Student: The target is a bacterial Pleckstrin homology domain-containing protein: MAFWKKADNRKKHQDQVRQYLVEDEQLFHTYGLMIDFVALTDQRVIFVEKSWVSKRSEVVSIPYSKIEEIALLKDRRMSISNPVRISTRAKDHQLNLIKGNDSVGFYRQLSRQMMNAGG

The starting minibinder has 90 residues: SEEEEKFFDHQEKVYDDIAEYLPKKGKLKGEKDIFVDVGGKRLRFEVGPIENRKDLINLFYKVLEILEKNKISPKDGMEVLDKIKKKLAQ

Predicted structure:
Amino acid sequence: MAFWKKADNRKKHQDQVRQYLVEDEQLFHTYGLMIDFVALTDQRVIFVEKSWVSKRSEVVSIPYSKIEEIALLKDRRMSISNPVRISTRAKDHQLNLIKGNDSVGFYRQLSRQMMNAGG
Amino acid sequence: SEEEEKFFDHQEKVYDDIAEYLPKKGKLKGEKDIFVDVGGKRLRFEVGPIENRKDLINLFYKVLEILEKNKISPKDGMEVLDKIKKKLAQ
């Protein structure tokens, strides 16, 4: 009876983000946030966020080479999520991964891609 | 599961409805207690001001936390979301 067993790799999220990929880009995984989701590809992190003005989604791409640090955070006020922060030169992005996601797997896969890009 | 997928889809629809409605009707400025009876349980949601996207997102996190703590089924969870939406529209 766990709501959160399928918070990652939801078909709806994968179908939605595939339309934004370029030719030959490989989608590795998607992770559900509350209303939003994040995708990891072989090239970048893609955030798909609903805007306040409904019906609009913002699609933000961050190449792995532009990520300066990542942090897996604990947030006692949000027991249903595992926060991850991604820092770029421009700003920090806090992602509250819903408890059905493999947040450690997300952190590890992102770390691997950052190391490959920083090479 | 299929029921979990339906819940998440419904949650997005409810978010969209509230996000479209509140800016046009005026922001929720005060604190409000919303009580919902579902599955033989009475749930209390303490809803603060909703003035921006972050406030609305935080409401949904709070709702999910209460649903999980009370072991509410995905189907009953959709009903809870509908009732919260109705209360916010009032």

Where do they meet?

Tutor: Two binder helices cover the target's hydrophobic Phe3, Trp4, Met34, Ile35, Trp52 and Ile80, with salt bridges to its Arg10, Lys12, Asp36 and Lys50. All structures and changes in binding here are computed, not measured.

Student: What happens to binding with Pro23→Gln, Asn52→Ser, Arg53→Lys and Tyr61→Trp?

Tutor: It is predicted to improve, making this mutant the current lead. Trp61 loses tyrosine's hydrogen bond to the target's Asn96 backbone but keeps the packing and reaches target Ile98. Lys53 preserves the salt bridge to target Asp36. The larger ring may help, though the mutations can't be judged separately.

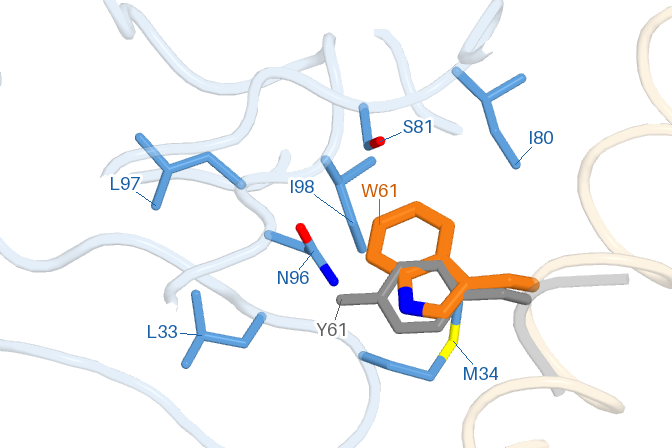
Tyr61→Trp near target Met34, Ile80, Asn96 and Ile98, with the old side chain gray, the new orange and target residues blue. In every panel, a dashed line is a polar contact in that particular model; a bond that most other predictions lack is treated as absent in the text.

Student: Do Glu5→Asp, Gln23→Arg, Phe60→Ala and Pro74→Ile undermine what the current lead does well?

Tutor: Yes, predicted binding falls. Arg23 leaves target Trp52 for Val53 and Lys55, while Asp5 keeps only the salt bridge with target Arg10. Ala60 still touches target Met34 but offers less surface, so thinner packing may contribute.

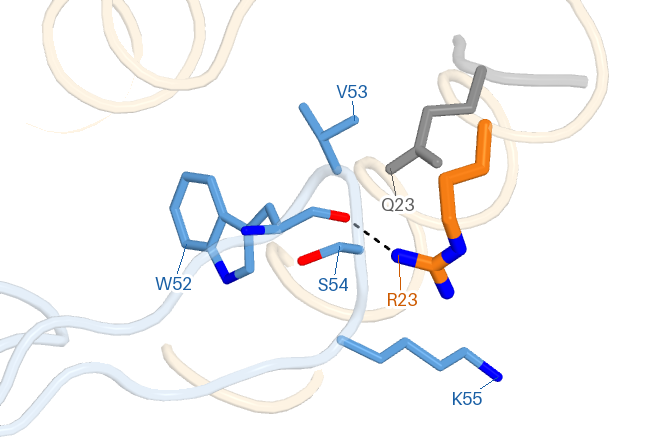
Gln23→Arg beside target Trp52, Val53 and Lys55.

Student: Should Glu5→Val, Phe8→Leu and Lys53→Glu go into affinity maturation?

Tutor: No, they are expected to weaken binding. Val5 loses the salt bridge to target Arg10, Leu8 loses contact with target Trp4, and Glu53 cannot pair with target Asp36. Placing an acid near that aspartate is probably unfavorable.

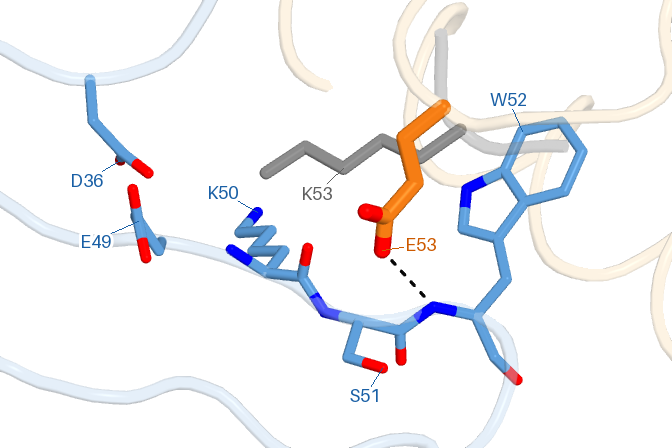
Lys53→Glu with target Asp36, Lys50 and Trp52.

Student: Are Phe7→Met and Tyr15→Trp worth making?

Tutor: Not for binding; little change is predicted, so the current lead stays. Met7 still rests against target Phe3, while Trp15 shifts from target Ile35 to Met34, perhaps trading one hydrophobic contact for a comparable one.

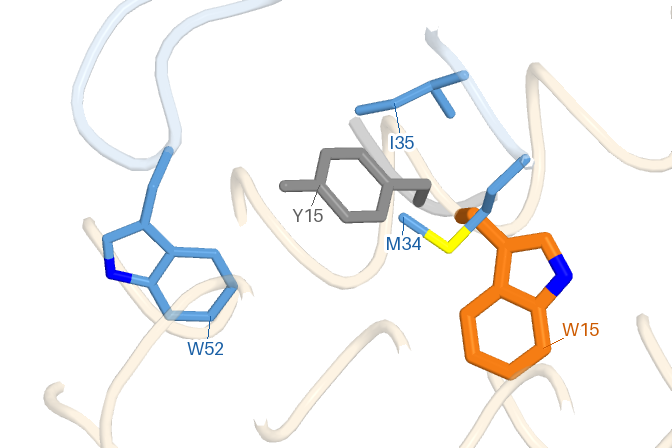
Tyr15→Trp near target Met34, Ile35 and Trp52.

Student: With Gln11→Ser, Leu64→Met and Glu68→Leu, would the complex be more or less stable?

Tutor: More stable, as modelled, and all three carry forward. Ser11 gives up a hydrogen bond to the target's Met34 backbone, and Met64 retains target Trp4, Met34 and Ile80 but not Phe3. Leu68 loses glutamate's hydrogen bond to target Trp4 yet still lies against it and Ile80. A nonpolar side chain plausibly suits that greasy patch better.

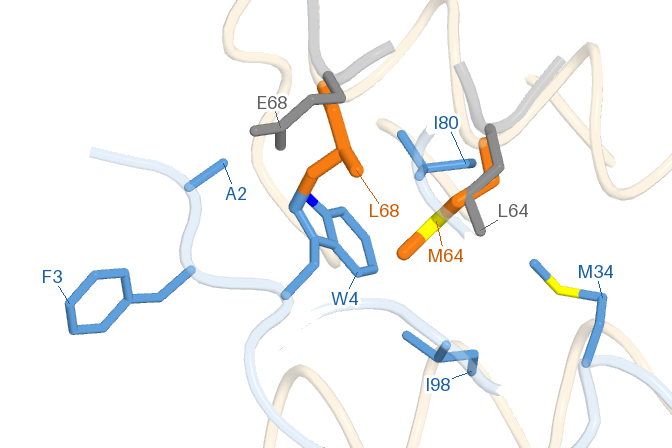
Leu64→Met and Glu68→Leu with target Phe3, Trp4, Met34 and Ile80.

Student: What happens if we go with Phe8→Asn, Ser52→Thr, Lys53→Glu and Leu68→Met?

Tutor: Predicted binding gets much weaker. Phe8 lies against target Ala7, Arg10, Met34 and Ile98, whereas Asn8 reaches only target Trp4. Glu53 again forfeits the bridge to target Asp36. Both losses probably matter, since the other two positions keep their contacts.

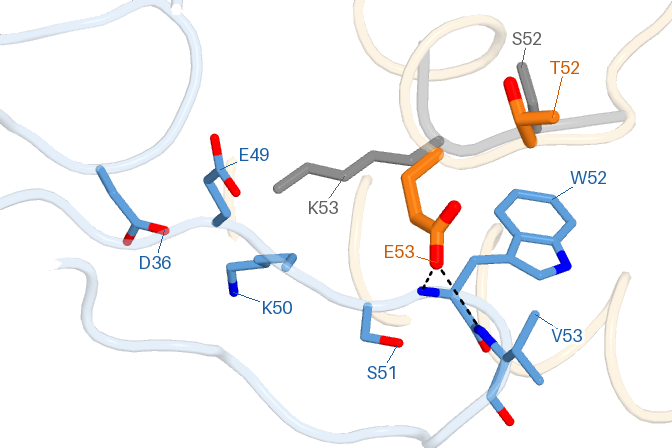
Lys53→Glu and Ser52→Thr near target Asp36, Lys50 and Trp52.

Student: Do Glu51→Trp and Trp61→Ser undermine the current lead?

Tutor: Yes, severely, by prediction. Binder position 51 only grazes target Trp52 either way. Trp61 spans target Met34, Ile80, Ser81, Asn96 and Ile98, a surface little serine can hardly reach, so losing that ring is the likelier cause.

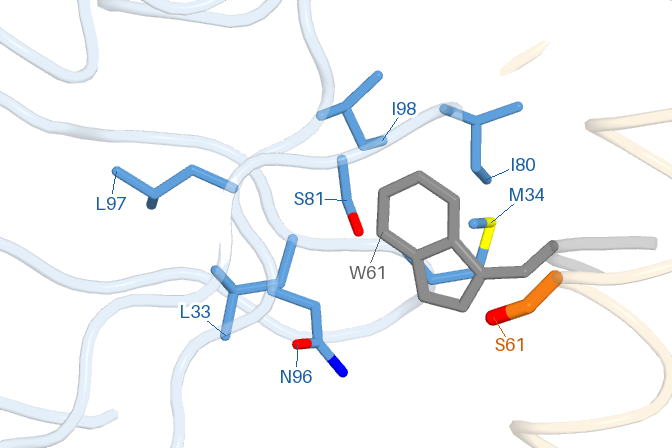
Trp61→Ser among target Met34, Ile80, Asn96 and Ile98.

Student: Should Glu65→Ala and Lys71→Val go into affinity maturation?

Tutor: Yes, they boost computed binding and join the current lead. Ala65 touches target Ile80 as glutamate does, and binder position 71 has no lasting target contact either way. Removing a charge beside isoleucine may help, but the contacts don't clearly explain the gain.

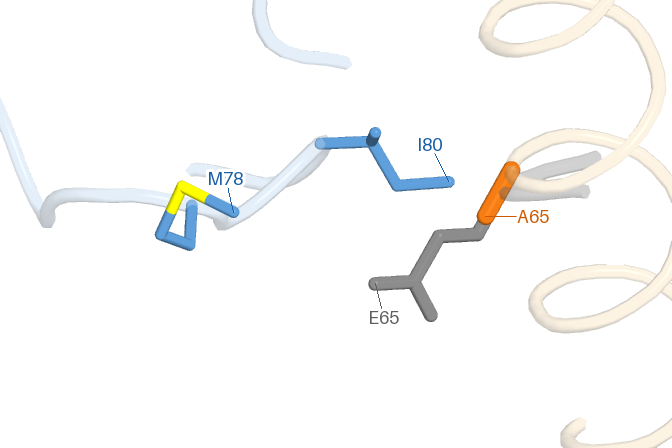
Glu65→Ala beside target Met78 and Ile80.

Student: I'm thinking about Glu4→Ile, Tyr15→Phe, Lys53→Phe and Ile72→Tyr. Worth it?

Tutor: Probably not; binding is predicted to fall sharply. The mutant can't be placed reliably, so its contacts are unknown. In the current lead, Lys53 pairs with target Asp36 and hydrogen-bonds to the target's Lys50 backbone. A phenyl ring can do neither, which may explain the drop.

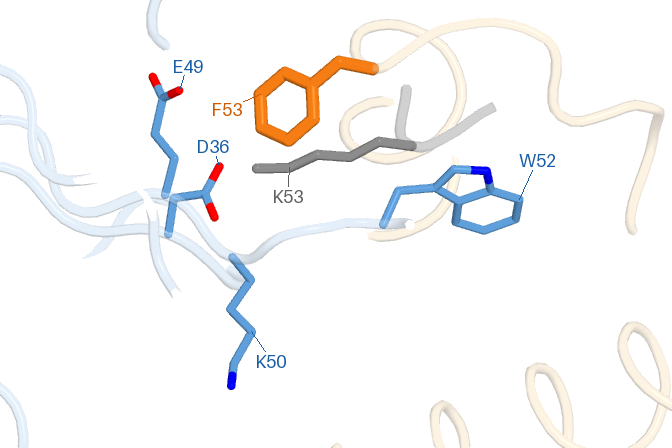
Lys53→Phe, overlaid on the earlier design's pose, with target Asp36, Lys50 and Trp52.

Student: Would Glu12→Gln, Asp16→Leu and Phe60→Asn make the complex more or less stable?

Tutor: Far less stable in the prediction, with no dependable arrangement. The mutations remove Glu12's charge from beside target Arg10 and Lys12, Asp16's from target Lys50, and Phe60's ring from target Met34 and Ile35. Attraction and packing probably both suffer.

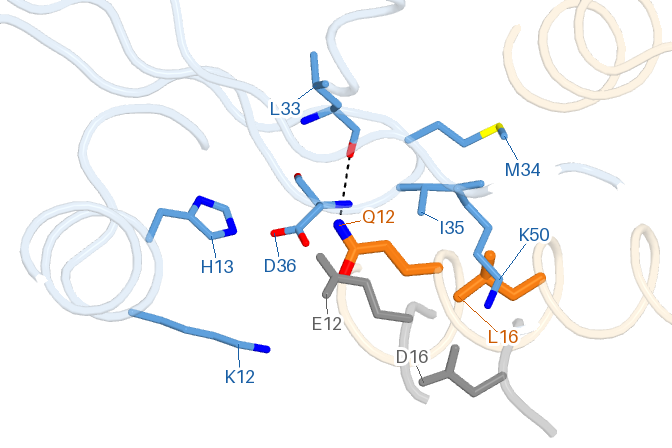
Glu12→Gln and Asp16→Leu near target Lys12, His13 and Lys50.

Student: What happens to binding with Phe8→Leu, Leu22→Ala and Leu56→Phe?

Tutor: It is expected to weaken greatly, and the new contacts are uncertain. The current lead's Phe8 meets target Lys6, Ala7, Arg10 and Ile98, while its Leu22 and Leu56 both touch target Trp52. The replacements remain nonpolar, suggesting that size and shape matter too.

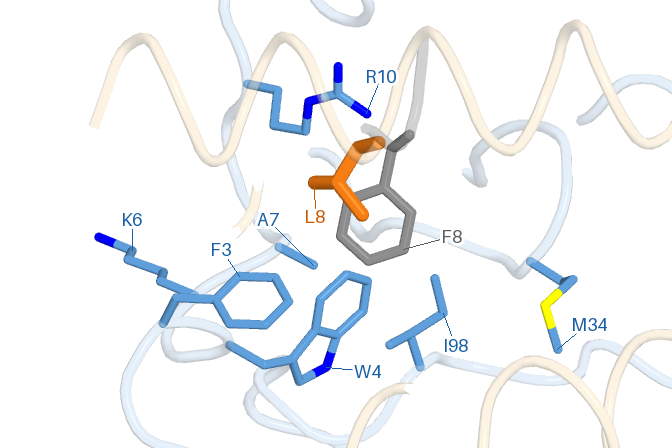
Phe8→Leu with target Lys6, Ala7, Arg10 and Ile98.

Student: Do Glu12→Asp, Gln23→Asn and Phe60→Leu undermine the current lead?

Tutor: Yes, predicted binding drops steeply. Asn23 still touches target Trp52, and Leu60 keeps target Met34 and Ile35. Asp12, however, loses the salt bridges to target Arg10 and Lys12 and the hydrogen bond to target His13. It has the same charge but apparently too little reach.

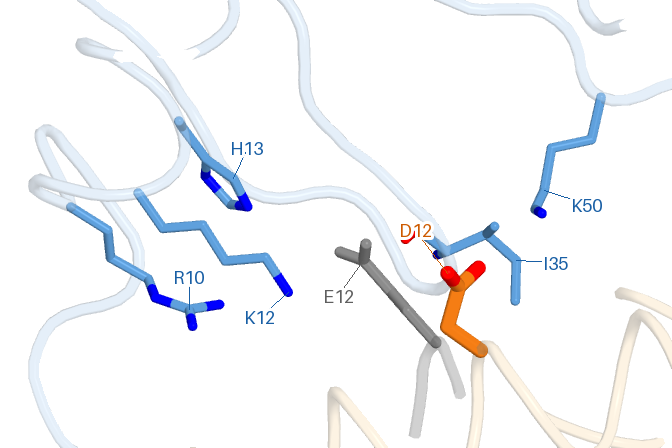
Glu12→Asp beside target Arg10, Lys12 and His13.

Student: Should Glu12→Met, Glu20→Asp and Lys27→Leu go into affinity maturation?

Tutor: No, computed binding is far weaker, without a trustworthy structure. Uncharged methionine cannot reproduce Glu12's salt bridges. Shortening Glu20, which pairs with target Lys55, or replacing Lys27 against target Trp52 could add to the cost.

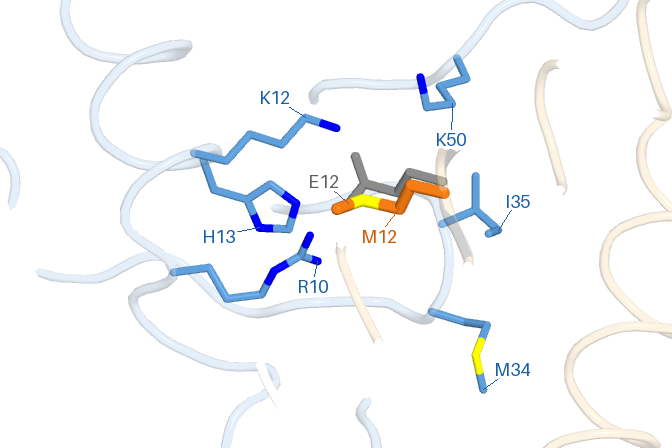
Glu12→Met, overlaid on the earlier design's pose, with target Arg10, Lys12 and His13.

Student: Are Glu5→Leu, Phe8→Leu, Asp9→Asn and Asp16→Ala worth trying?

Tutor: Probably not; a large loss of binding is predicted, and the mutant's placement is unclear. In the current lead, Glu5, Phe8 and Asp9 all meet target Arg10, and Asp16 pairs with target Lys50. Stripping acids and a ring from this helix plausibly spoils its match to that basic surface.

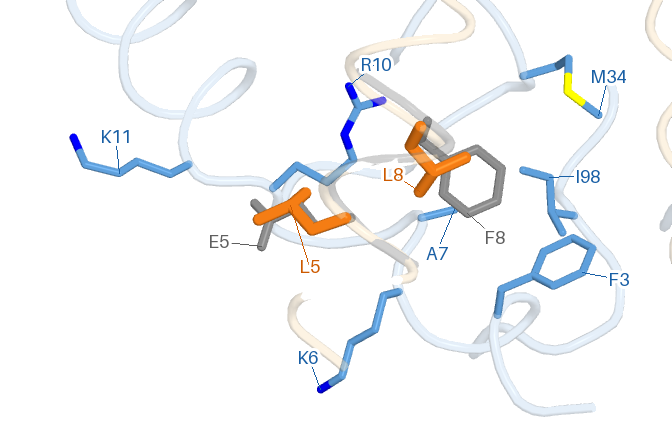
Phe8→Leu and Glu5→Leu, overlaid on the earlier design's pose, near target Ala7, Arg10 and Lys11.

Student: With Phe7→Met and Leu68→Met, would the complex be more or less stable?

Tutor: Less stable, as modelled. Neither residue at binder position 7 holds a target contact. Leu68 touches target Met1, Phe3 and Trp4, whereas Met68 touches target Trp4 and Ile80, so the grip on the target's N-terminus may loosen.

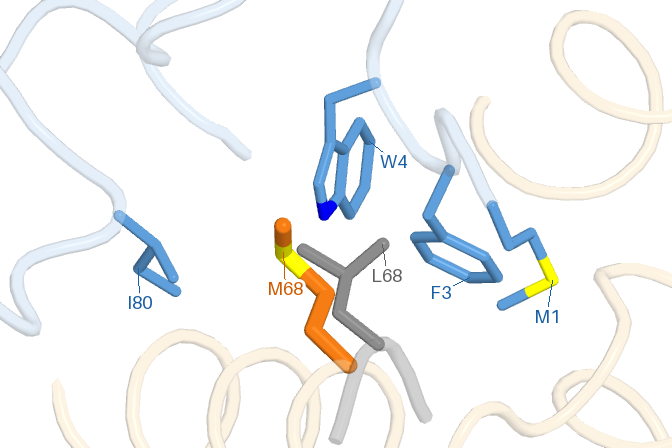
Leu68→Met with target Met1, Phe3, Trp4 and Ile80.

Student: What happens if we go with Ser11→Ile, Gln23→Asn and Trp61→Lys?

Tutor: Predicted binding gets weaker. Ile11 gains target Met34 and Asn23 adds hydrogen bonds to target Trp52, but Lys61 keeps only target Ile80 and Asn96. Its slender chain probably can't replace tryptophan's broad face.

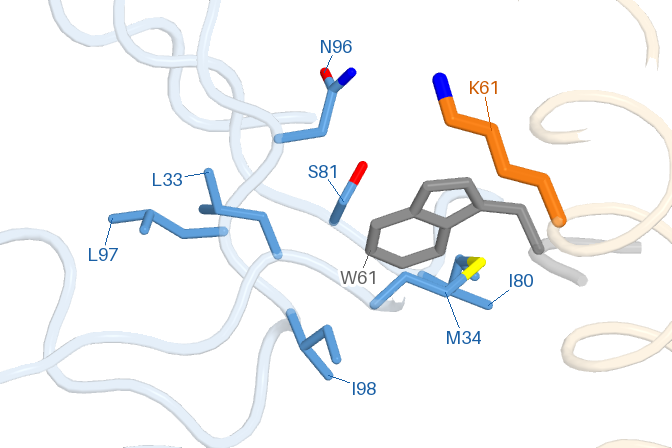
Trp61→Lys among target Met34, Ile80, Asn96 and Ile98.

Student: Which design comes out best overall?

Tutor: The one carrying Gln11→Ser, Pro23→Gln, Asn52→Ser, Arg53→Lys, Tyr61→Trp, Leu64→Met, Glu65→Ala, Glu68→Leu and Lys71→Val. Its interface is confidently modelled, and its predicted binding is far better than the start's. Its sequence is: SEEEEKFFDHSEKVYDDIAEYLQKKGKLKGEKDIFVDVGGKRLRFEVGPIESKKDLINLFWKVMAILLKNVISPKDGMEVLDKIKKKLAQ

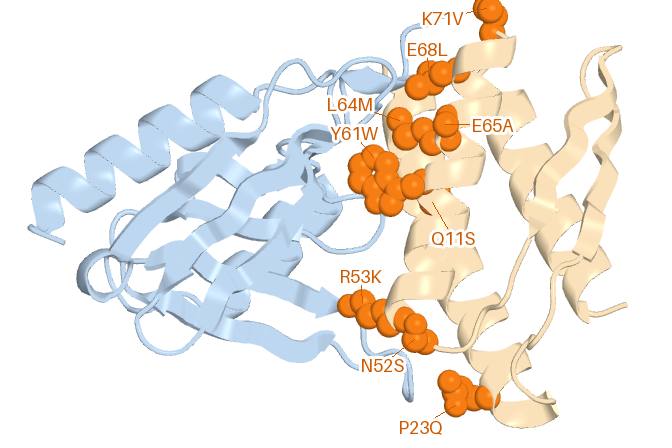
The whole final complex, with the target pale blue, the binder pale orange and side chains that differ from the start as orange spheres.

Student: So what does this target want from a binder?

Tutor: The mutations come in groups, so each position's role is inferred. On the binder's first helix, the predictions favor Phe8 and acids facing target Arg10, Lys12 and Lys50, particularly Glu12 with its full reach and Asp16. On the second, they favor a positive residue at 53 for target Asp36, Phe60 and Trp61 around target Met34, and nonpolar Met64, Ala65 and Leu68 toward target Trp4 and Ile80. Binder Leu22, Gln23 and Leu56 supply packing around target Trp52.

The predictions disfavor neutralizing those acids, shortening Glu12, removing or reversing the charge at 53, and replacing the aromatic rings at binder positions 8, 60 and 61.